Engineer: The target is PTS system transporter subunit IIA, from bacteria. Its site is a hydrophobic patch bordered by charged residues, and our design is a helical minibinder of 71 residues.

Target sequence: MDLSSMVNQKLVQFEYQAASKDEVIRSVGQMMAEAGIVNDKEKYIEAVFKRETECATGIGMGVAIPHCKSDAVNDAAFALIKLKNPIEWGSLDGEPVKFVIQLAAPDSADNVHLRMLSQLARDLMDDDFRDGLLCASSIEDIKKCFKKGD

Starting binder: NQAELERRVLAEAKRAEKVIDKADPDDIDFAVGRLAVHNAIKMVEKGSSKLAVALKYLKKLYKFLDKKLNQ

Backbone model:
């Protein structure tokens, strides 16, 4: 299994409009529940918020990675949300976020899935990969970015 | 202003360090934290050299994270 095969169409949004970080996190939680990724929507959302209180998940350069590990999660997954409007996320570079990659991991996630999520974080260090995601306008654009990162 | 930006970068980096220090290198928190530090270094290096203290701290933190990842 590679990262491109983990792309779930139910967890991808383009030109998503939201008023705040909290709204994005809650909306993705709903998407995760509807996709069967989480078995307890409110518990998942609370776990993401709890993680947000420890330090910001805005990783700079327009990207945020809100996440948690929780027994509310059935399967490791990520949502890819391209925002229509930039949203303040407390990033180290002081810039607002334009792309959200929200992660869900089971408490008992195996090392394979954890390593795949760590690989995603390593790919986001690459300017071309990150710029490709920021410019993507279709699922195919996104999958091409992940295949290049392989 | 530069002085305020540098203070905020250092404060947030110290908070991130506390989270990452407790995290297993295989954990999502470690991967995300290391990415945030990496990107912050790149952004500061592209900007004015007036953030030299913050840059020095971030580079030391990144080296520490690399050692932890490779153990």
């Amino acid at each position: 299994m590679d990262l491109s095969s983990m792309v779930n169409q139910k967890l991808v949004q383009f030109e998503y409009q939201a008023a705040s970080k909290d709204e994005v996190i809650r909306s993705v939680g709903q998407m995760m529940a509807e996709a069967g990724i989480v078995n307890d929507k409110e518990k998942y959302i609370e776990a993401v918020f709890k993680r947000e209180t420890e330090c910001a998940t805005g990783i700079g350069m327009g990207v945020a990675i809100p996440h948690c590990k929780s027994d509310a999660v059935n399967d490791a997954a990520f949502a890819l949300i391209k925002l229509k409007n930039p949203i303040e996320w407390g990033s180290l570079d002081g810039e607002p976020v334009k792309f959200v990659i929200q992660l869900a991991a089971p408490d008992s996630a195996d090392n394979v899935h954890l390593r795949m999520l760590s690989q995603l974080a390593r790919d986001l260090m690459d300017d071309d990969f990150r710029d490709g995601l920021l410019c993507a306008s279709s699922i195919e654009d996104i999958k091409k970015c992940f295949k290049k990162g392989d | 202003n530069q002085a305020e930006l540098e203070r905020r970068v250092l404060a947030e980096a110290k908070r991130a360090e506390k989270v990452i220090d407790k995290a297993d290198p295989d954990d999502i928190d470690f991967a995300v934290g290391r990415l945030a530090v990496h990107n912050a270094i790149k952004m500061v290096e592209k900007g004015s050299s007036k953030l030299a203290v913050a840059l020095k701290y971030l580079k030391k933190l990144y080296k520490f994270l690399d050692k932890k990842l490779n153990q």

How do they meet?

Analyst: Mainly through binder helix 2. Its I28, V32 and L35 cover target I59, I65, H67, L103 and M125, while its D29 pairs with target R51. All structures and outcomes here come from computational predictions of the interface, not from measurements.

Engineer: What do A11E and M43R together do to affinity?

Analyst: They raise predicted affinity, making this mutant the current lead. Binder M43 lies against target M61 and D93; arginine gives up M61, keeps D93 and adds a salt bridge to target E95. That acidic loop plausibly suits a positive charge. Binder position 11 has no steady contact either way, but the two substitutions aren't separated.

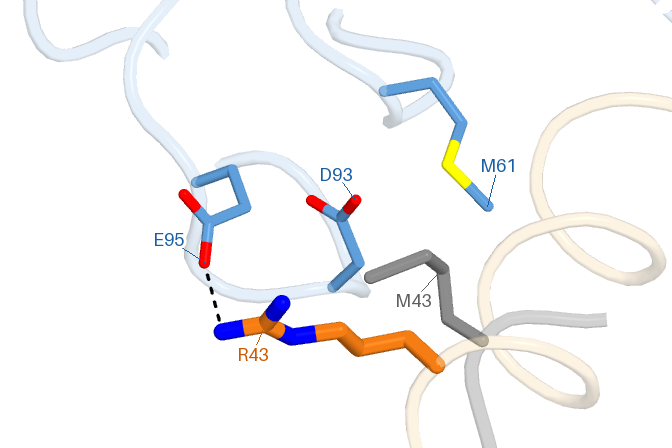
M43R near target M61, D93 and E95, with the old side chain gray, the new one orange and target residues blue. In every panel, a dashed line is a polar contact in that particular model; the discussion ignores those that don't recur across predictions.

Engineer: Say what Y62P does to the interaction.

Analyst: It greatly tightens the modelled interaction and is carried forward. The tyrosine in helix 3 only grazes target M125, and proline makes no steady contact. The pose shifts, however: binder P25 and D26 gain hydrogen bonds to target R122 and S118, while binder E12 leaves target A56 and L92. Proline can bend a helix, so the benefit may come from repositioning.

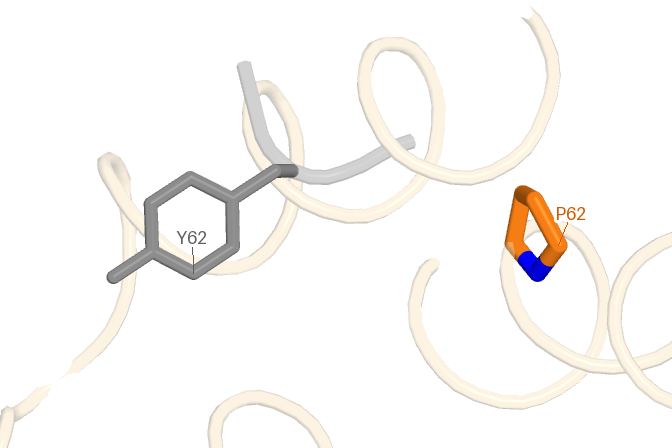
Y62P, with the old binder laid onto the new pose and no target residue close enough to draw.

Engineer: Do A40L and F64H make this a weaker binder?

Analyst: Yes, far weaker in the prediction. Binder position 40 meets target L92 with either side chain. In helix 3, H64 keeps phenylalanine's contacts with target R51, E54 and C55 and adds hydrogen bonds, but binder K68 loses its salt bridge to target E54. Crowding by leucine or the loss of nonpolar surface could be responsible.

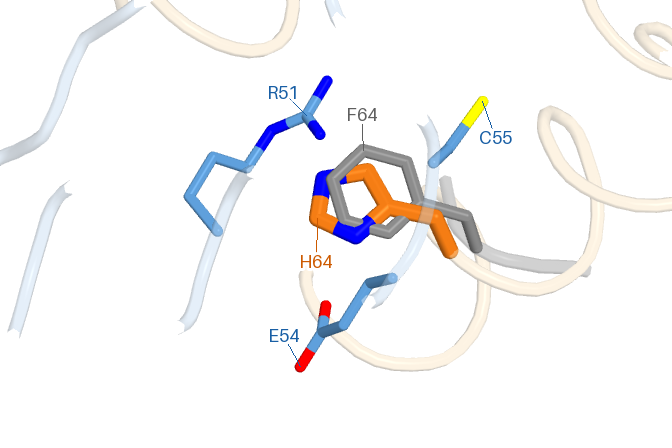
F64H beside target R51, E54 and C55.

Engineer: Does D26N reduce the binder's hold?

Analyst: No, the computed hold is about the same, so the current lead stays. This loop residue loses salt bridges to target R115 and R122, but still hydrogen-bonds to target S118 and rests against L114 and R115. Its charge appears dispensable.

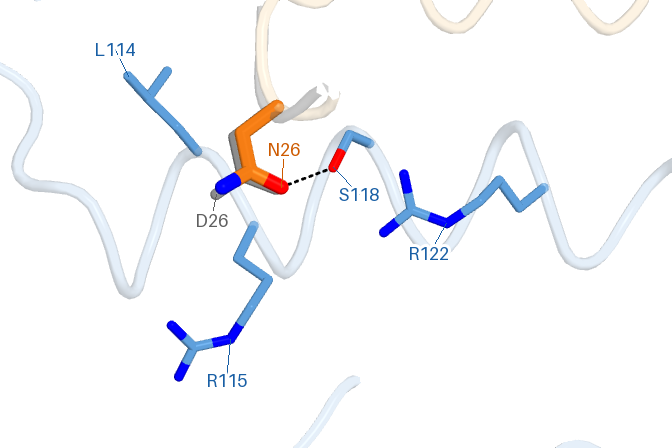
D26N among target L114, R115, S118 and R122.

Engineer: What are A31R and R34Q likely to do to binding?

Analyst: Likely nothing, the predictions say. Both sit in helix 2. Binder R31 keeps alanine's contact with target S118 and reaches target R122, where repulsion may offset the extra packing. Binder Q34 lies against target M125, as the arginine does.

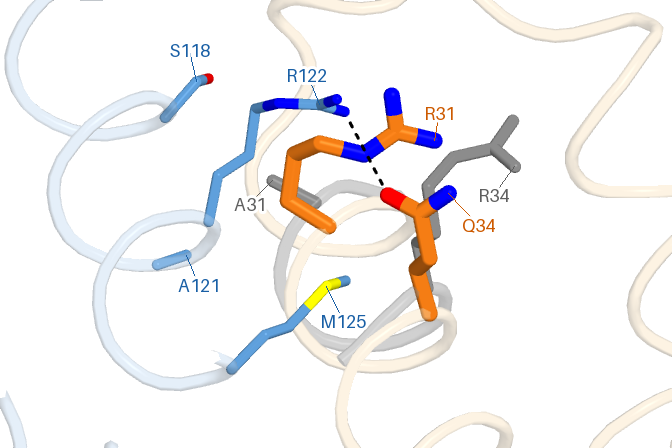
A31R and R34Q with target S118, A121, R122 and M125.

Engineer: If we introduce I28T, D29G, H38Q and K42R, should the binder improve?

Analyst: No, expect a large decline. Binder I28 covers target H67, L103 and L117, whereas threonine keeps only L103. Glycine removes D29's salt bridge to target R51 and hydrogen bond to H67. Binder Q38 loses a hydrogen bond to the target M125 backbone, while binder R42 gains one. I suspect the losses at 28 and 29, though neither substitution is isolated.

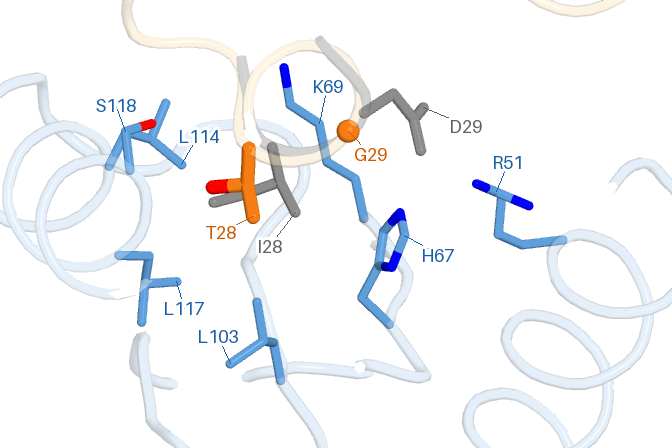
I28T and D29G with nearby target residues, including R51, H67, L103 and L117.

Engineer: What does V32I do to affinity?

Analyst: It leaves predicted affinity essentially alone. Both branched side chains sit against target I65 and H67, so this part of helix 2 seems to have room for another carbon without needing it.

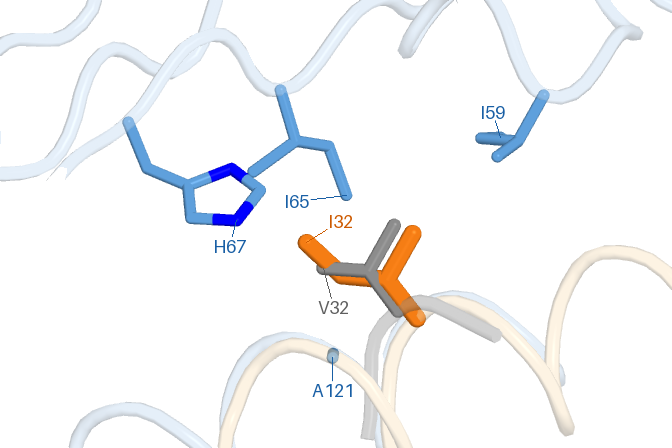
V32I beside target I59, I65, H67 and A121.

Engineer: Say what D29T, A31L, R34P and Y57F do to the interaction.

Analyst: They loosen the modelled interaction sharply. Binder Y57, in helix 3, touches target C55, A56 and L92 and hydrogen-bonds to the A56 backbone; phenylalanine, lacking the hydroxyl, has no lasting contact. Binder T29 loses the salt bridge to target R51, and position 31 trades target S118 for A121. Binder P34 leaves target M125 and may distort helix 2. Any of these could contribute.

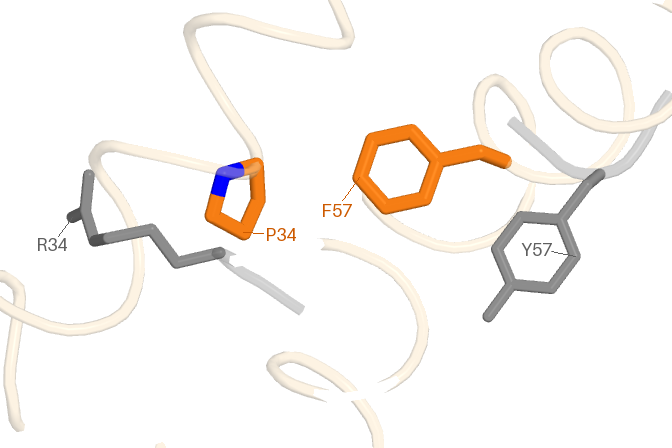
Y57F and R34P, with the old binder laid onto the new pose and no target residue close enough to draw.

Engineer: Does V53Y make it a weaker binder?

Analyst: Not weaker, just equivalent in the prediction. Valine in helix 3 skims the target loop from S91 to G94, and tyrosine settles against its D93 and G94. Binder L58 loses target L92, perhaps cancelling the gain.

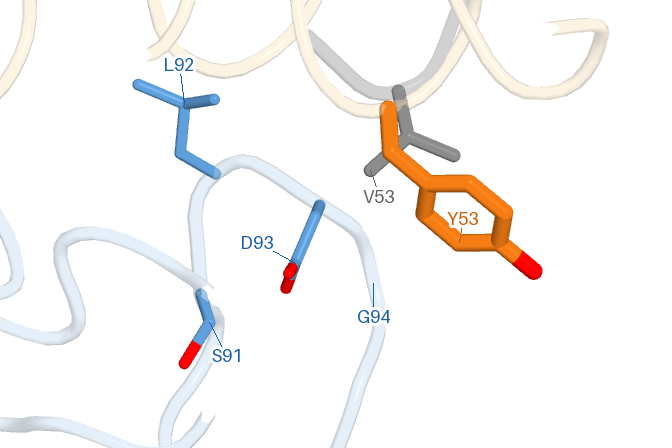
V53Y next to target S91, L92, D93 and G94.

Engineer: Do D26N, D27N, A31G and Y57M reduce the hold?

Analyst: Yes, the computed hold is reduced. The binder loop loses salt bridges to target K69, R115 and R122, and glycine gives up alanine's contact with target S118. Binder M57 still touches target A56 and L92 but lacks tyrosine's hydrogen bond. Since D26N alone is neutral, the cost probably lies in the others or the combination.

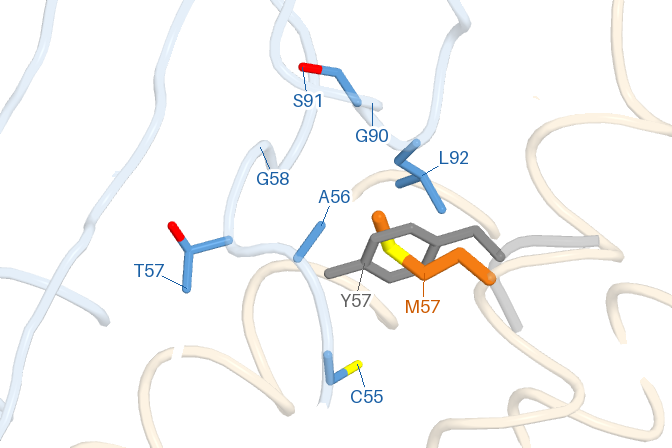
Y57M with surrounding target residues, including C55, A56, S91 and L92.

Engineer: What's V53F likely to do to binding?

Analyst: Likely diminish it, by a large predicted margin. Phenylalanine doesn't keep even valine's glancing contact with the target loop, and binder D26 and H38 lose hydrogen bonds to target S118 and M125. Tyrosine is tolerated here, so bulk alone is no explanation. Its hydroxyl may suit the polar loop, but the contacts don't fully account for the gap.

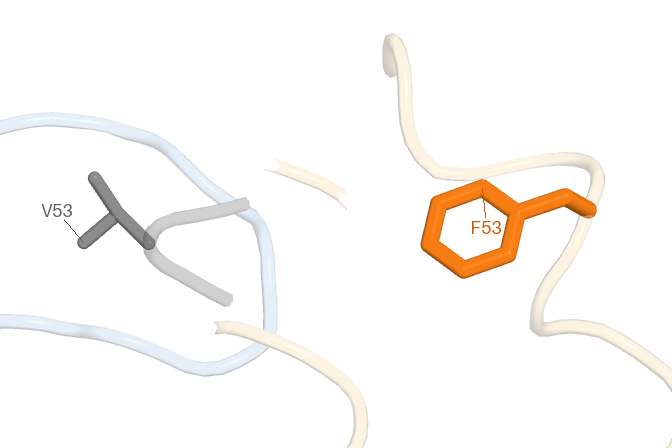
V53F, with the old binder laid onto the new pose and no target residue close enough to draw.

Engineer: With D27Y and V32Y, should we expect improvement?

Analyst: No, expect a decline. Binder Y27 forfeits aspartate's salt bridge to target K69. Binder Y32 reaches target T57, I59 and the A56 backbone but leaves H67, and binder I28 loses target L117. The ring may be too large where valine and isoleucine fit, though the lost charge could also matter.

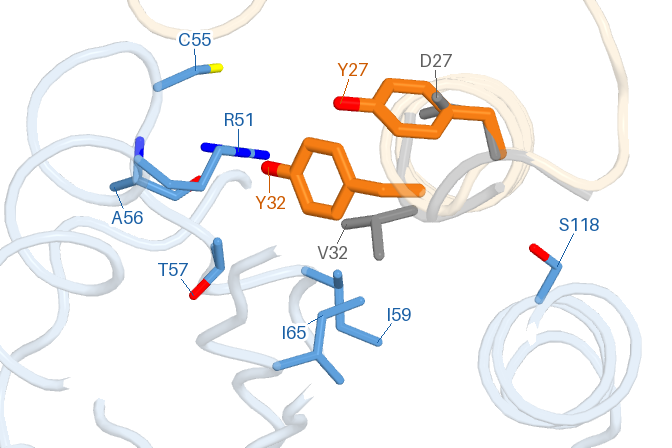
V32Y and D27Y with target residues including A56, T57, I59, I65 and S118.

Engineer: What does L35I do to affinity?

Analyst: It leaves predicted affinity about where it is. In the middle of helix 2, isoleucine keeps target I59 and M125 and exchanges L124 for A121. This hydrophobic patch apparently accepts either shape.

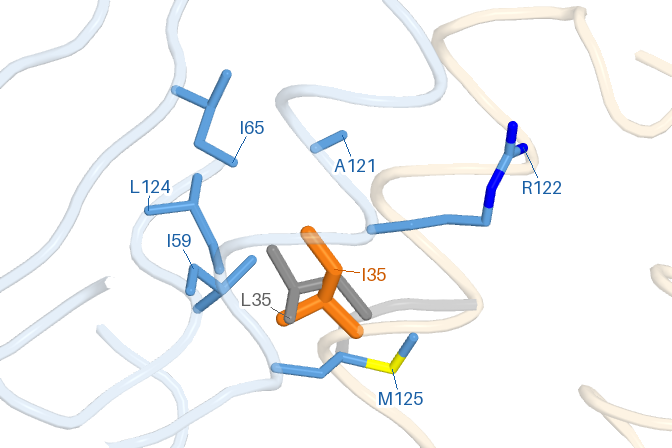
L35I among target residues including I59, A121, L124 and M125.

Engineer: Say what D29N does to the interaction.

Analyst: Nothing notable; the modelled interaction holds. Asparagine replaces the salt bridge to target R51 with a hydrogen bond and keeps the one to target H67. Bonding to both partners may matter more than carrying a charge.

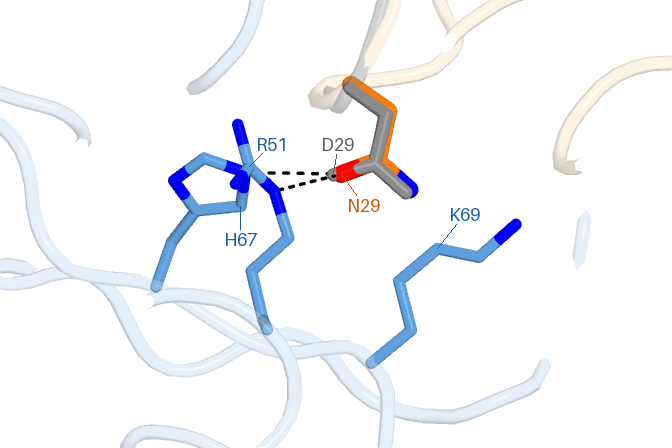
D29N beside target R51, H67 and K69.

Engineer: Does L35V weaken the binder?

Analyst: No, the mutant is predicted to be equivalent. Valine retains leucine's contacts with target I59, L124 and M125. Binder D26 and H38 lose some polar contacts without evident cost, suggesting those bonds aren't essential.

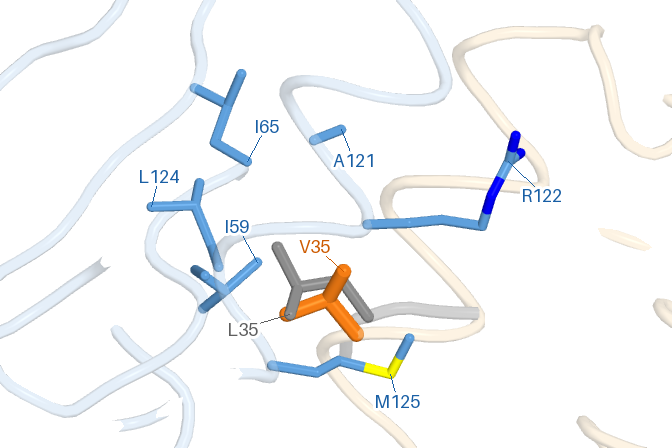
L35V among target residues including I59, I65, L124 and M125.

Engineer: Do D26N, V32I, I41R and R43M reduce the hold?

Analyst: No, the computed hold becomes firmer, and this mutant becomes the current lead. Binder R43 touches only target D93 in the shifted pose, while the restored methionine also reaches target L92. Binder N26 loses its salt bridges but keeps target R115 and S118, binder I32 keeps target I65 and H67, and position 41 has no steady contact either way. D26N and V32I are each neutral alone, so methionine's nonpolar packing is a plausible cause, but I41R or the combination could matter.

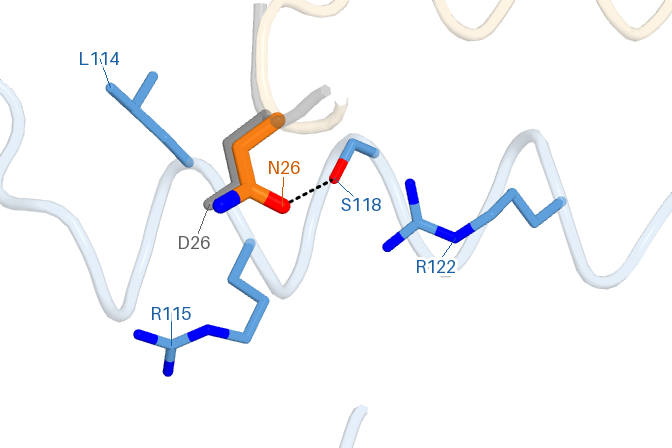
D26N with target L114, R115, S118 and R122.

Engineer: What are A31D, N39I, K42V and Y57L likely to do?

Analyst: Likely diminish binding, and the predicted drop is large. Binder I39 and L57 lose hydrogen bonds to the target backbone at I59 and A56 respectively, and L57 retains only target L92. Binder V42 still meets target M61, and binder D31 gains a salt bridge to target R122. The lost backbone bonds may outweigh that gain.

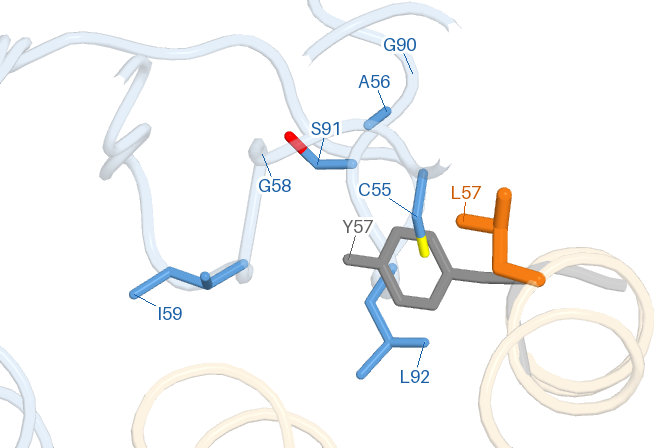
Y57L with target residues including C55, A56, I59 and L92.

Engineer: Which design comes out best overall?

Analyst: The one carrying A11E, D26N, V32I, I41R and Y62P, with methionine back at 43. It is predicted to bind far better than the start, with a confidently modelled interface.

Final binder: NQAELERRVLEEAKRAEKVIDKADPNDIDFAIGRLAVHNARKMVEKGSSKLAVALKYLKKLPKFLDKKLNQ

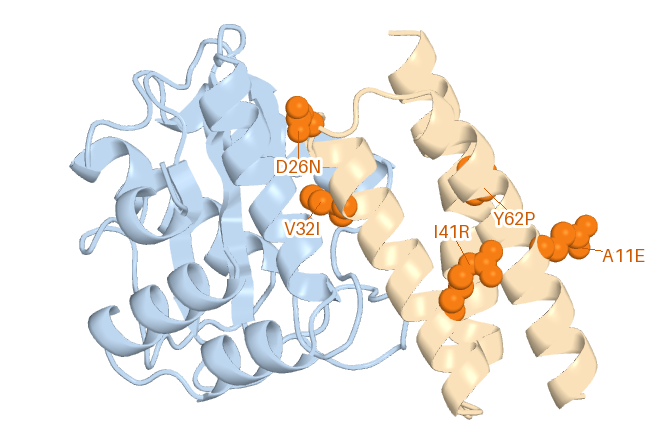
The final complex, with the target pale blue, the binder pale orange and side chains that differ from the start as orange spheres.

Engineer: So what does this target want from a binder?

Analyst: The predictions favor aliphatic side chains along binder helix 2: isoleucine at 28 against target H67, L103 and L117, valine or isoleucine at 32 against target I65, and leucine, isoleucine or valine at 35 against target I59 and M125.

Around that core, they favor well-placed hydrogen bonds. Aspartate or asparagine at binder 29 engages target R51 and H67, while binder N39 and Y57 bond to the target backbone. Binder A40 and M43 meet target L92, and binder F64 covers target R51, E54 and C55. Proline at binder 62 gives the clearest gain, apparently through the pose.

They disfavor phenylalanine at binder 53. Mutants that shrink 28 and 29, put tyrosine at 32, or replace Y57 or F64 also fare worse, though those warnings all come from combined substitutions.